# Mutating an antibody Fv against a DUF739 family protein

The target is a DUF739 family protein from Bacillota.

Target sequence: MKTNKLKGKITETKKNYLDCAKALNISTTSFSNKINGKSSFKVEEAVKLSKYLNLSYDEKVDIFLS

Starting heavy chain (HC) and light chain (LC), each numbered sequentially: VH: QVQLVESGGGVAQPGRSLRLSCAASGFTSRYVGMHWVRQAPGKGLEWVAGIRYSDGSTYYTDSVKGRFTISRDNSRSTLYLDINSLRAEDTAVYYCARFYFDEDLHVKMLWGLGTLVTVSS VL: DIQVTQSPSSLSAFVGDRVTITCRASQGNSLFLNWYQQKPGRAPKLLISSVTYLARGVPSRFTASGSGTHFTLTISSLQPEDFATYYCQQVLSPNILAFGGGTKVDIK

Co-folded model of the target and the binder:
């Protein structure tokens, strides 16, 4: 996962980790672990987050498949 | 509707070379990765080599590093495998495979019919 | 090398039986684990993508689950046409795949 690119998209869309955690229905701690690579996003979470951040197909693939 | 067709297989002696080709017809879908997968007689599937669509970077399984080269046509309609210094253990059916992800990140995998490479003395 | 191990290597069961096949990945981030069915003389057919997603046209008796490094494929009621070898496959990156050793399913 390209962590810095994902963090950049979160900032670009004017969201924070709390907003993203709510969108995924997970705790802020759990989201922080996933965004920092301490745990992995599930496919469903990556899809939900991509929709929430309005990522293009190329952005989704580039970020989550690395 | 979409077909992947391998060619270039056949019988070869150890130490010789072959080029396998894989042509796609009837589709222009955006690929993420393109691969060669082989299956020796009576054995399981073995991934051999892959090439990334976005930057052309390549990876190989250890047993073929330095002997095999994966490459593609600039049109992206044809995938190649150059097999050098053939060994008896390279005897297998060689499949090309290509994939992309849909909007839900599910794999859409396409396989060819396979081409047989037989290495015998 | 990336290793994916699969068990059992073979099994025999009656029509109607519930069959479970296990796949263990050597690396823990198996976001994209797939299952294939292969019949003799034919290319592999995708059954399950992304751990749990049933491919188009695949019967609902096929289900899959898993997370981390442990994954399962289940056939809830084995049918005669399910005689095949089954493979799990890990997609690690656009240019790196790994396959399990396969499970041959024979119908008694």
């Amino acid at each position: 996962m390209k962590t810095n690119k994902l963090k950049g998209k979160i900032t670009e869309t004017k969201k924070n980790y709390l907003d993203c955690a709510k969108a995924l229905n997970i705790s802020t701690t759990s989201f922080s672990n996933k965004i920092n690579g301490k745990s992995s996003f599930k496919v469903e979470e990556a899809v939900k987050l991509s929709k929430y951040l309005n990522l293009s197909y190329d952005e989704k693939v580039d970020i989550f498949l690395s | 509707q979409v077909q992947l067709v391998e060619s270039g297989g056949g019988v070869a002696q150890p130490g010789r070379s072959l080029r396998l080709s894989c042509a796609a017809s009837g589709f222009t879908s955006r690929y993420v990765g393109m691969h060669w997968v082989r299956q020796a007689p009576g054995k399981g599937l073995e991934w051999v080599a892959g090439i990334r669509y976005s930057d052309g970077s390549t990876y190989y399984t250890d047993s073929v590093k330095g002997r095999f080269t994966i490459s593609r046509d600039n049109s992206r309609s044809t995938l190649y495998l150059d097999i050098n210094s053939l060994r008896a253990e390279d005897t297998a059916v060689y499949y090309c495979a290509r994939f992309y992800f849909d909007e839900d990140l599910h794999v859409k995998m396409l396989w060819g019919l396979g081409t047989l490479v037989t290495v015998s003395s | 090398d990336i290793q994916v191990t699969q068990s059992p290597s073979s099994l025999s069961a009656f029509v109607g039986d519930r069959v479970t096949i296990t796949c263990r990945a050597s690396q823990g981030n198996s976001l994209f684990l797939n299952w294939y069915q292969q019949k003799p003389g034919r290319a592999p057919k995708l059954l399950i993508s992304s751990v749990t997603y049933l491919a188009r046209g695949v019967p609902s008796r096929f289900t899959a689950s898993g997370s981390g490094t442990h994954f399962t494929l289940t056939i809830s009621s084995l049918q005669p046409e399910d005689f095949a070898t089954y493979y799990c496959q890990q997609v690690l990156s656009p240019n790196i795949l790994a396959f399990g050793g396969g499970t041959k399913v024979d119908i008694k």

All structures and effects on binding here are computed predictions, not measurements.

## HC F101R

HC Phe101, in CDR-H3, rests against target Leu65 and forms a backbone hydrogen bond to target Tyr57. As far as predicted binding goes, F101R is detrimental, so the starting design remains the template for further mutations. The variant has no reliable bound structure, perhaps because a charge is costly on this nonpolar patch.

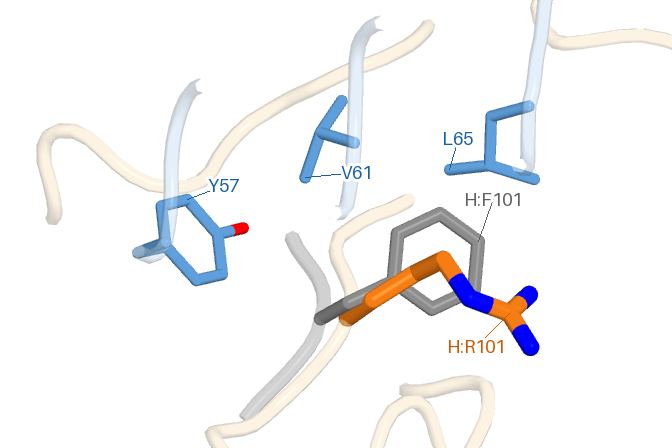
HC F101R, with the old side chain gray, the new one orange, and target Tyr57, Val61 and Leu65 blue. Only one of the repeated predictions is pictured each time, with dashes for its possible hydrogen bonds; the text goes by what most predictions agree on, which may be fewer bonds.

## LC L31M

LC Leu31, in CDR-L1, touches target Lys42 and Val43. The L31M variant is predicted to bind more strongly than the template and replaces it. Met31 keeps target Val43 and exchanges Lys42 for Phe41. Its flexible, unbranched chain probably fits this hydrophobic surface better.

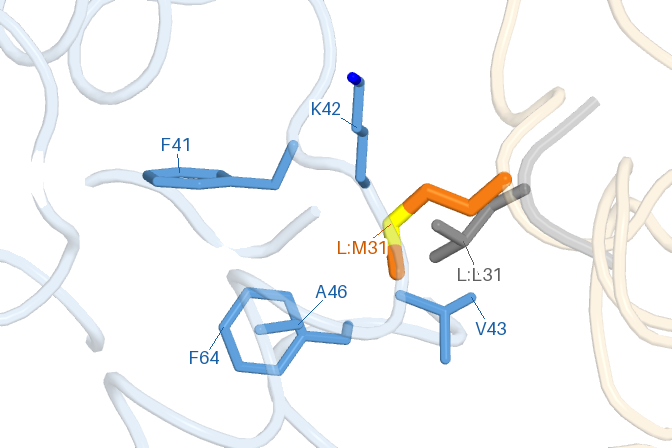
LC L31M beside target Phe41, Lys42, Val43, Ala46 and Phe64.

## LC N29R+F32V

In CDR-L1, Asn29 hydrogen-bonds to the backbone of target Phe64, while Phe32 covers target Val43 and Leu65. N29R+F32V is a predicted loser for binding and is dropped. Arg29 lies against target Ser39 instead, and Val32 only grazes target Leu65, which LC Met31 now contacts. The lost hydrogen bond, the lost ring or both could be responsible.

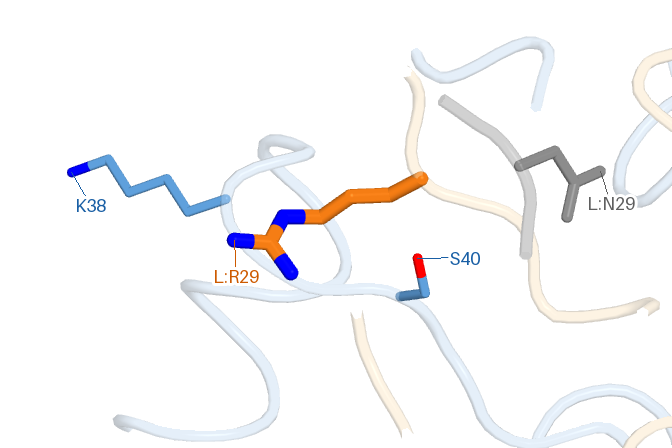
LC N29R near target Lys38 and Ser40, with the old binder superimposed on the new pose.

## HC F101W + LC S30Y

HC Phe101 meets target Tyr57 and Leu65, whereas LC Ser30, in CDR-L1, has no consistent partner. If F101W+S30Y is engineered in, the binder is expected to be a looser partner, so the template stands. The complex cannot be modelled with confidence. Added bulk may be at fault, but neither mutation is tested alone.

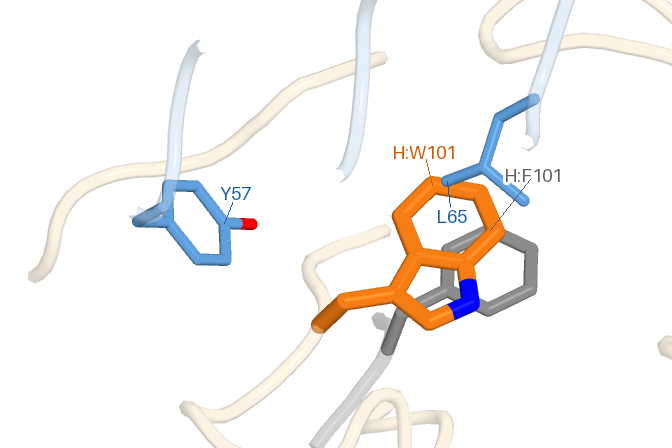
HC F101W beside target Tyr57 and Leu65.

## HC E103L

HC Glu103, in CDR-H3, makes a salt bridge and a backbone hydrogen bond with target Lys60. With E103L, the modelled hold on the target is essentially unchanged, and the template keeps glutamate. Leu103 retains only the backbone bond, suggesting that the salt bridge adds little.

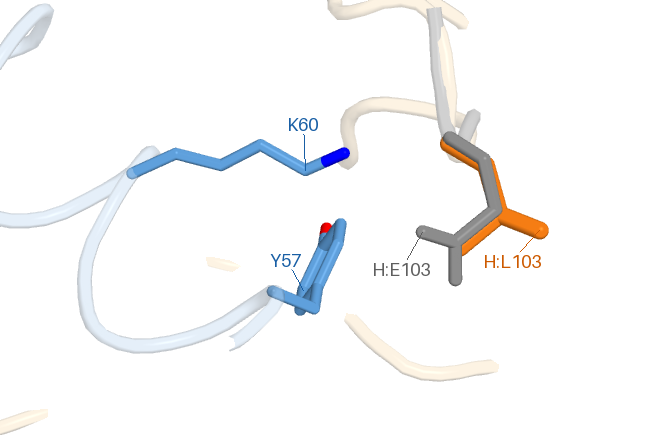
HC E103L beside target Tyr57 and Lys60.

## LC S50R

LC Ser50, in CDR-L2, sits against target Val43. Computed binding after S50R is weaker, and serine stays. No dependable pose emerges; a long, charged side chain may not fit where the small one does.

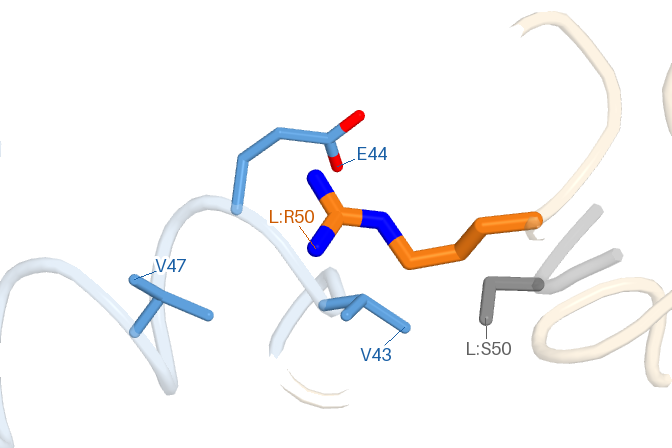
LC S50R beside target Val43, Glu44 and Val47.

## LC S30D

LC Ser30 makes no lasting contact with the target. For predicted binding, S30D is roughly neutral and is not adopted. Asp30 gains a hydrogen bond to target Ser40 while LC Phe32 loses target Val43, and these changes may cancel.

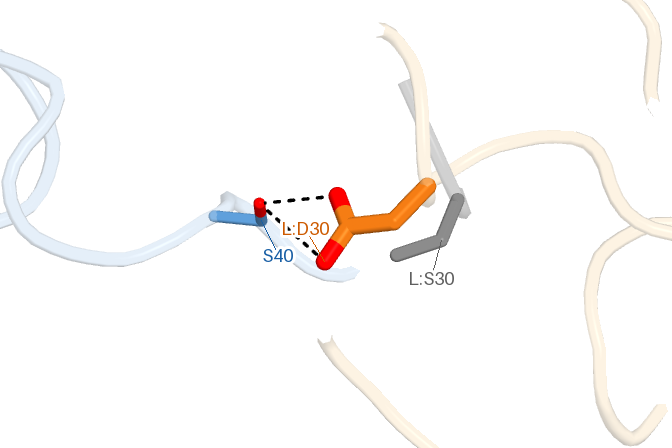
LC S30D beside target Ser40.

## HC F101K

Lysine replaces HC Phe101, which contacts target Tyr57 and Leu65. The F101K variant appears, by prediction, to bind less strongly than the template and is discarded. As with arginine, its placement is uncertain, reinforcing the inference that positive charge is unwelcome here.

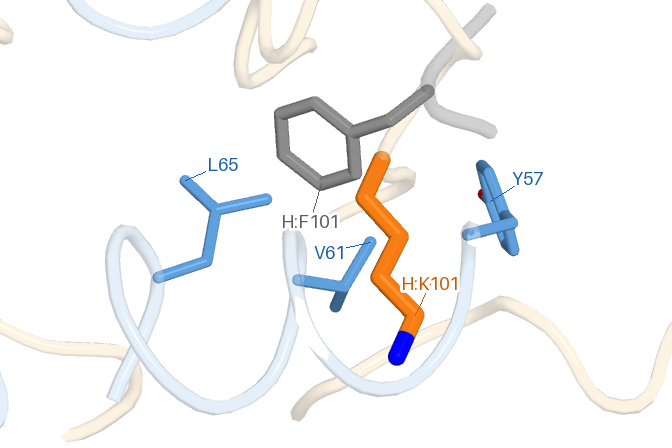
HC F101K beside target Tyr57, Val61 and Leu65.

## HC F101M + LC S30V

HC Phe101 leans on target Leu65 and has its backbone bond to Tyr57; LC Ser30 lacks a stable contact. F101M+S30V is a predicted winner for binding, and both mutations enter the template.

Met101 preserves the backbone bond and lies along target Tyr57, Lys60 and Val61, while Val30 just brushes target Ser40. HC Leu105 gains target Ala46, HC Val107 gains target Leu65, and LC Asn29 hydrogen-bonds to the backbone of target Gly37, although HC Glu103 loses its backbone bond to target Lys60. A pliable, uncharged methionine may help CDR-H3 settle, but the credit belongs to the pair.

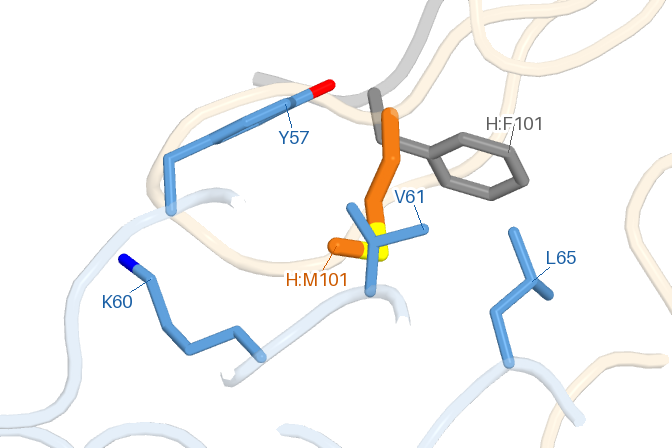
HC F101M beside target Tyr57, Lys60, Val61 and Leu65.

## HC L105W

HC Leu105, in CDR-H3, nestles among target Ala46, Val47 and Lys60. If W replaces L at this position, the binder is predicted to be a far looser partner, so leucine stays. Trp105 additionally reaches target Val43, Ser50 and Phe64. However, target Lys60 loses its packing with HC Met101 and its salt bridge with HC Glu103, and LC Asn29 stops packing against target Ser39. The large ring probably disturbs the surrounding fit.

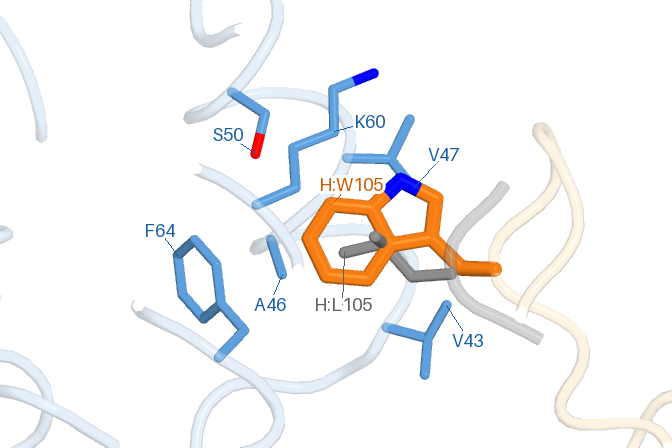
HC L105W among target Val43, Ala46, Val47, Ser50, Lys60 and Phe64.

## LC S50A

LC Ser50 contacts target Val43. With S50A, the computed hold is about the same, and the template is retained. Ala50 makes the same contact, so small size seems to matter more than the hydroxyl group.

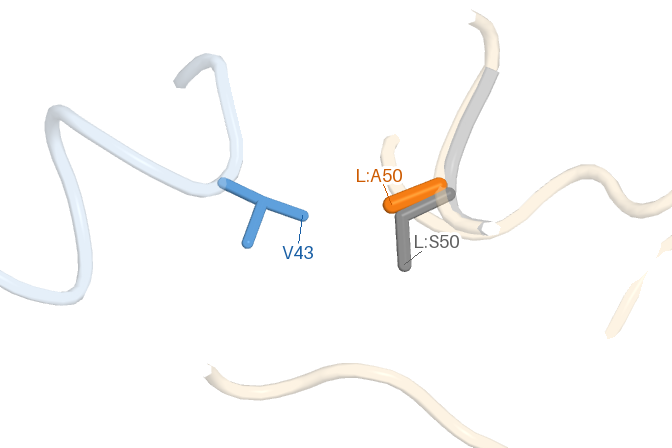
LC S50A beside target Val43.

## LC V91S

LC Val91, in CDR-L3, only skims target Leu65. Predicted binding after V91S is much the same, and valine stays. Ser91 makes an equally slight contact, probably too marginal for polarity to matter.

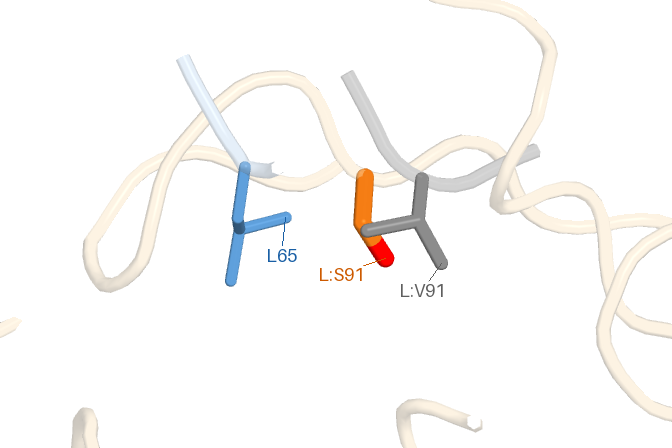
LC V91S beside target Leu65.

## HC L105Y + LC Y53R

HC Leu105 touches target Ala46, Val47 and Lys60, and LC Tyr53, in CDR-L2, hydrogen-bonds to target Glu44. As far as modelled binding goes, L105Y+Y53R is severely detrimental and is rejected.

Tyr105 adds target Val43 and Phe64 and a hydrogen bond to target Ser50. Arg53 scarcely reaches target Val43 and Glu44, forming no salt bridge. HC Val107 loses target Leu65, and LC Asn29 loses its bonds to the target backbone at Gly37 and Ser39. The resemblance to L105W suggests crowding, though Y53R may contribute.

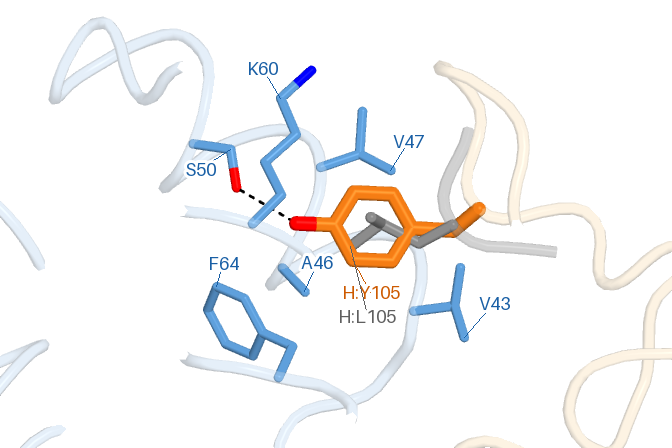
HC L105Y among target Val43, Ala46, Val47, Ser50, Lys60 and Phe64.

## HC F99L

HC Phe99, in CDR-H3, presses against target Leu65. The F99L variant is predicted to bind more strongly than the template and takes its place. Leu99 has no persistent contact with the target, so the contacts do not explain the gain.

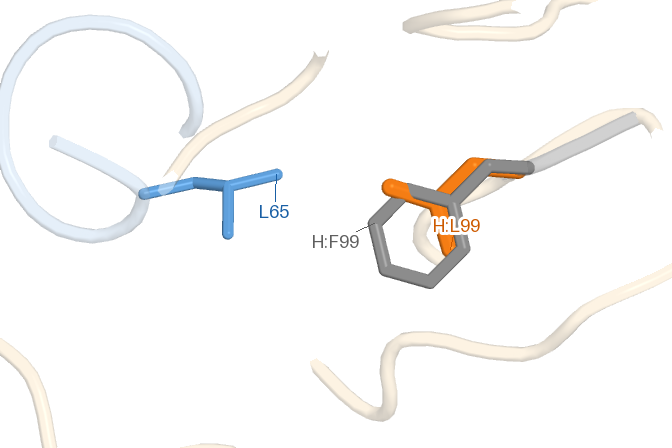
HC F99L near target Leu65.

## HC S29P

HC Ser29, in CDR-H1, has no regular target contact. S29P rates as neutral for predicted binding and is left out. Pro29 is likewise unengaged, which may be why its rigidity is tolerated.

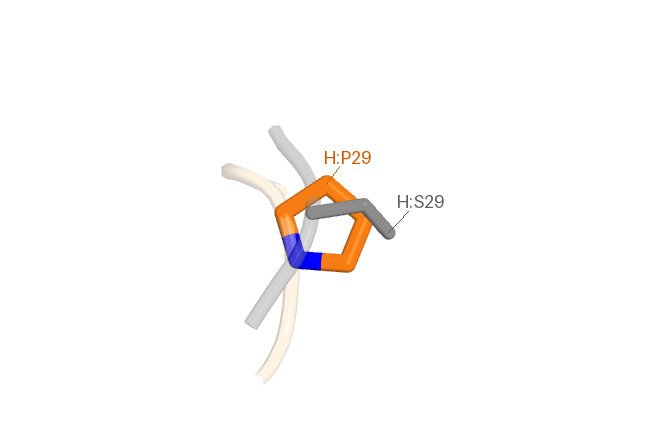
HC S29P, with no target residue close enough to be drawn.

## LC S93V

LC Ser93, in CDR-L3, lightly touches target Leu65. If S93V is introduced, the target is expected to find the binder a looser partner, so serine remains. Val93 contacts target Ser66. A nonpolar group may suit this polar terminal residue poorly, though the cause is uncertain.

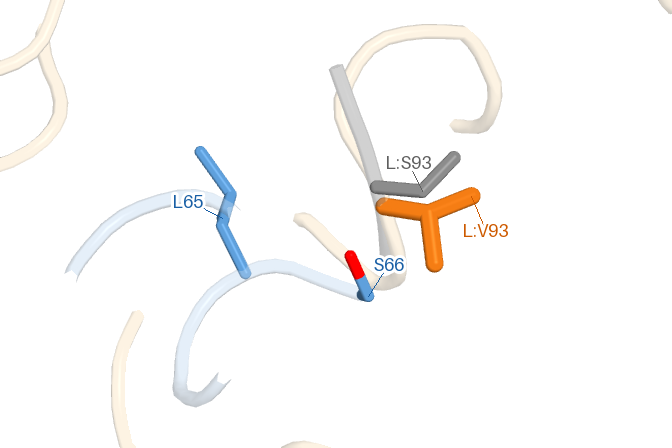
LC S93V beside target Leu65 and Ser66.

## HC F99L+F101M with LC S30V+L31M

The best design combines these mutations. Its interface is confidently modelled, and its predicted binding is far better than that of the starting Fv.

Final sequence: VH: QVQLVESGGGVAQPGRSLRLSCAASGFTSRYVGMHWVRQAPGKGLEWVAGIRYSDGSTYYTDSVKGRFTISRDNSRSTLYLDINSLRAEDTAVYYCARLYMDEDLHVKMLWGLGTLVTVSS VL: DIQVTQSPSSLSAFVGDRVTITCRASQGNVMFLNWYQQKPGRAPKLLISSVTYLARGVPSRFTASGSGTHFTLTISSLQPEDFATYYCQQVLSPNILAFGGGTKVDIK

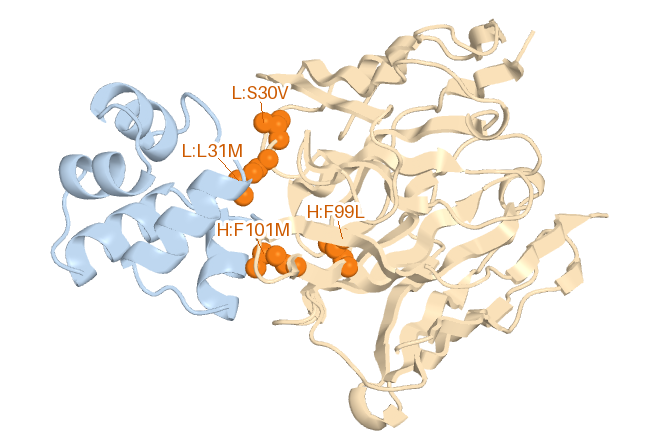
The final complex, with the target pale blue, the binder pale orange and the mutated side chains as orange spheres.

## What the target wants from a binder

The predictions favor well-fitted nonpolar side chains over a largely hydrophobic site. HC Met101 covers target Tyr57, Lys60 and Val61; HC Leu105 meets target Ala46, Val47 and Lys60; and LC Met31 spans target Phe41, Val43, Ala46 and Phe64. HC Val32 and Val107 and LC Phe32 and Pro94 surround target Leu65. Polar links join HC Arg30 to target Asp58 and LC Asn29 to the backbone of target Phe64.

The favored choices are flexible methionine at LC 31, leucine at HC 99 and 105, a small residue at LC 50, and methionine at HC 101 together with valine at LC 30. The predictions argue against positive charge at HC 101, arginine at LC 50, valine at LC 93 and the LC N29R+F32V pair. Above all, they disfavor variants with a large aromatic ring at HC 105, which touches more of the target while contacts elsewhere give way.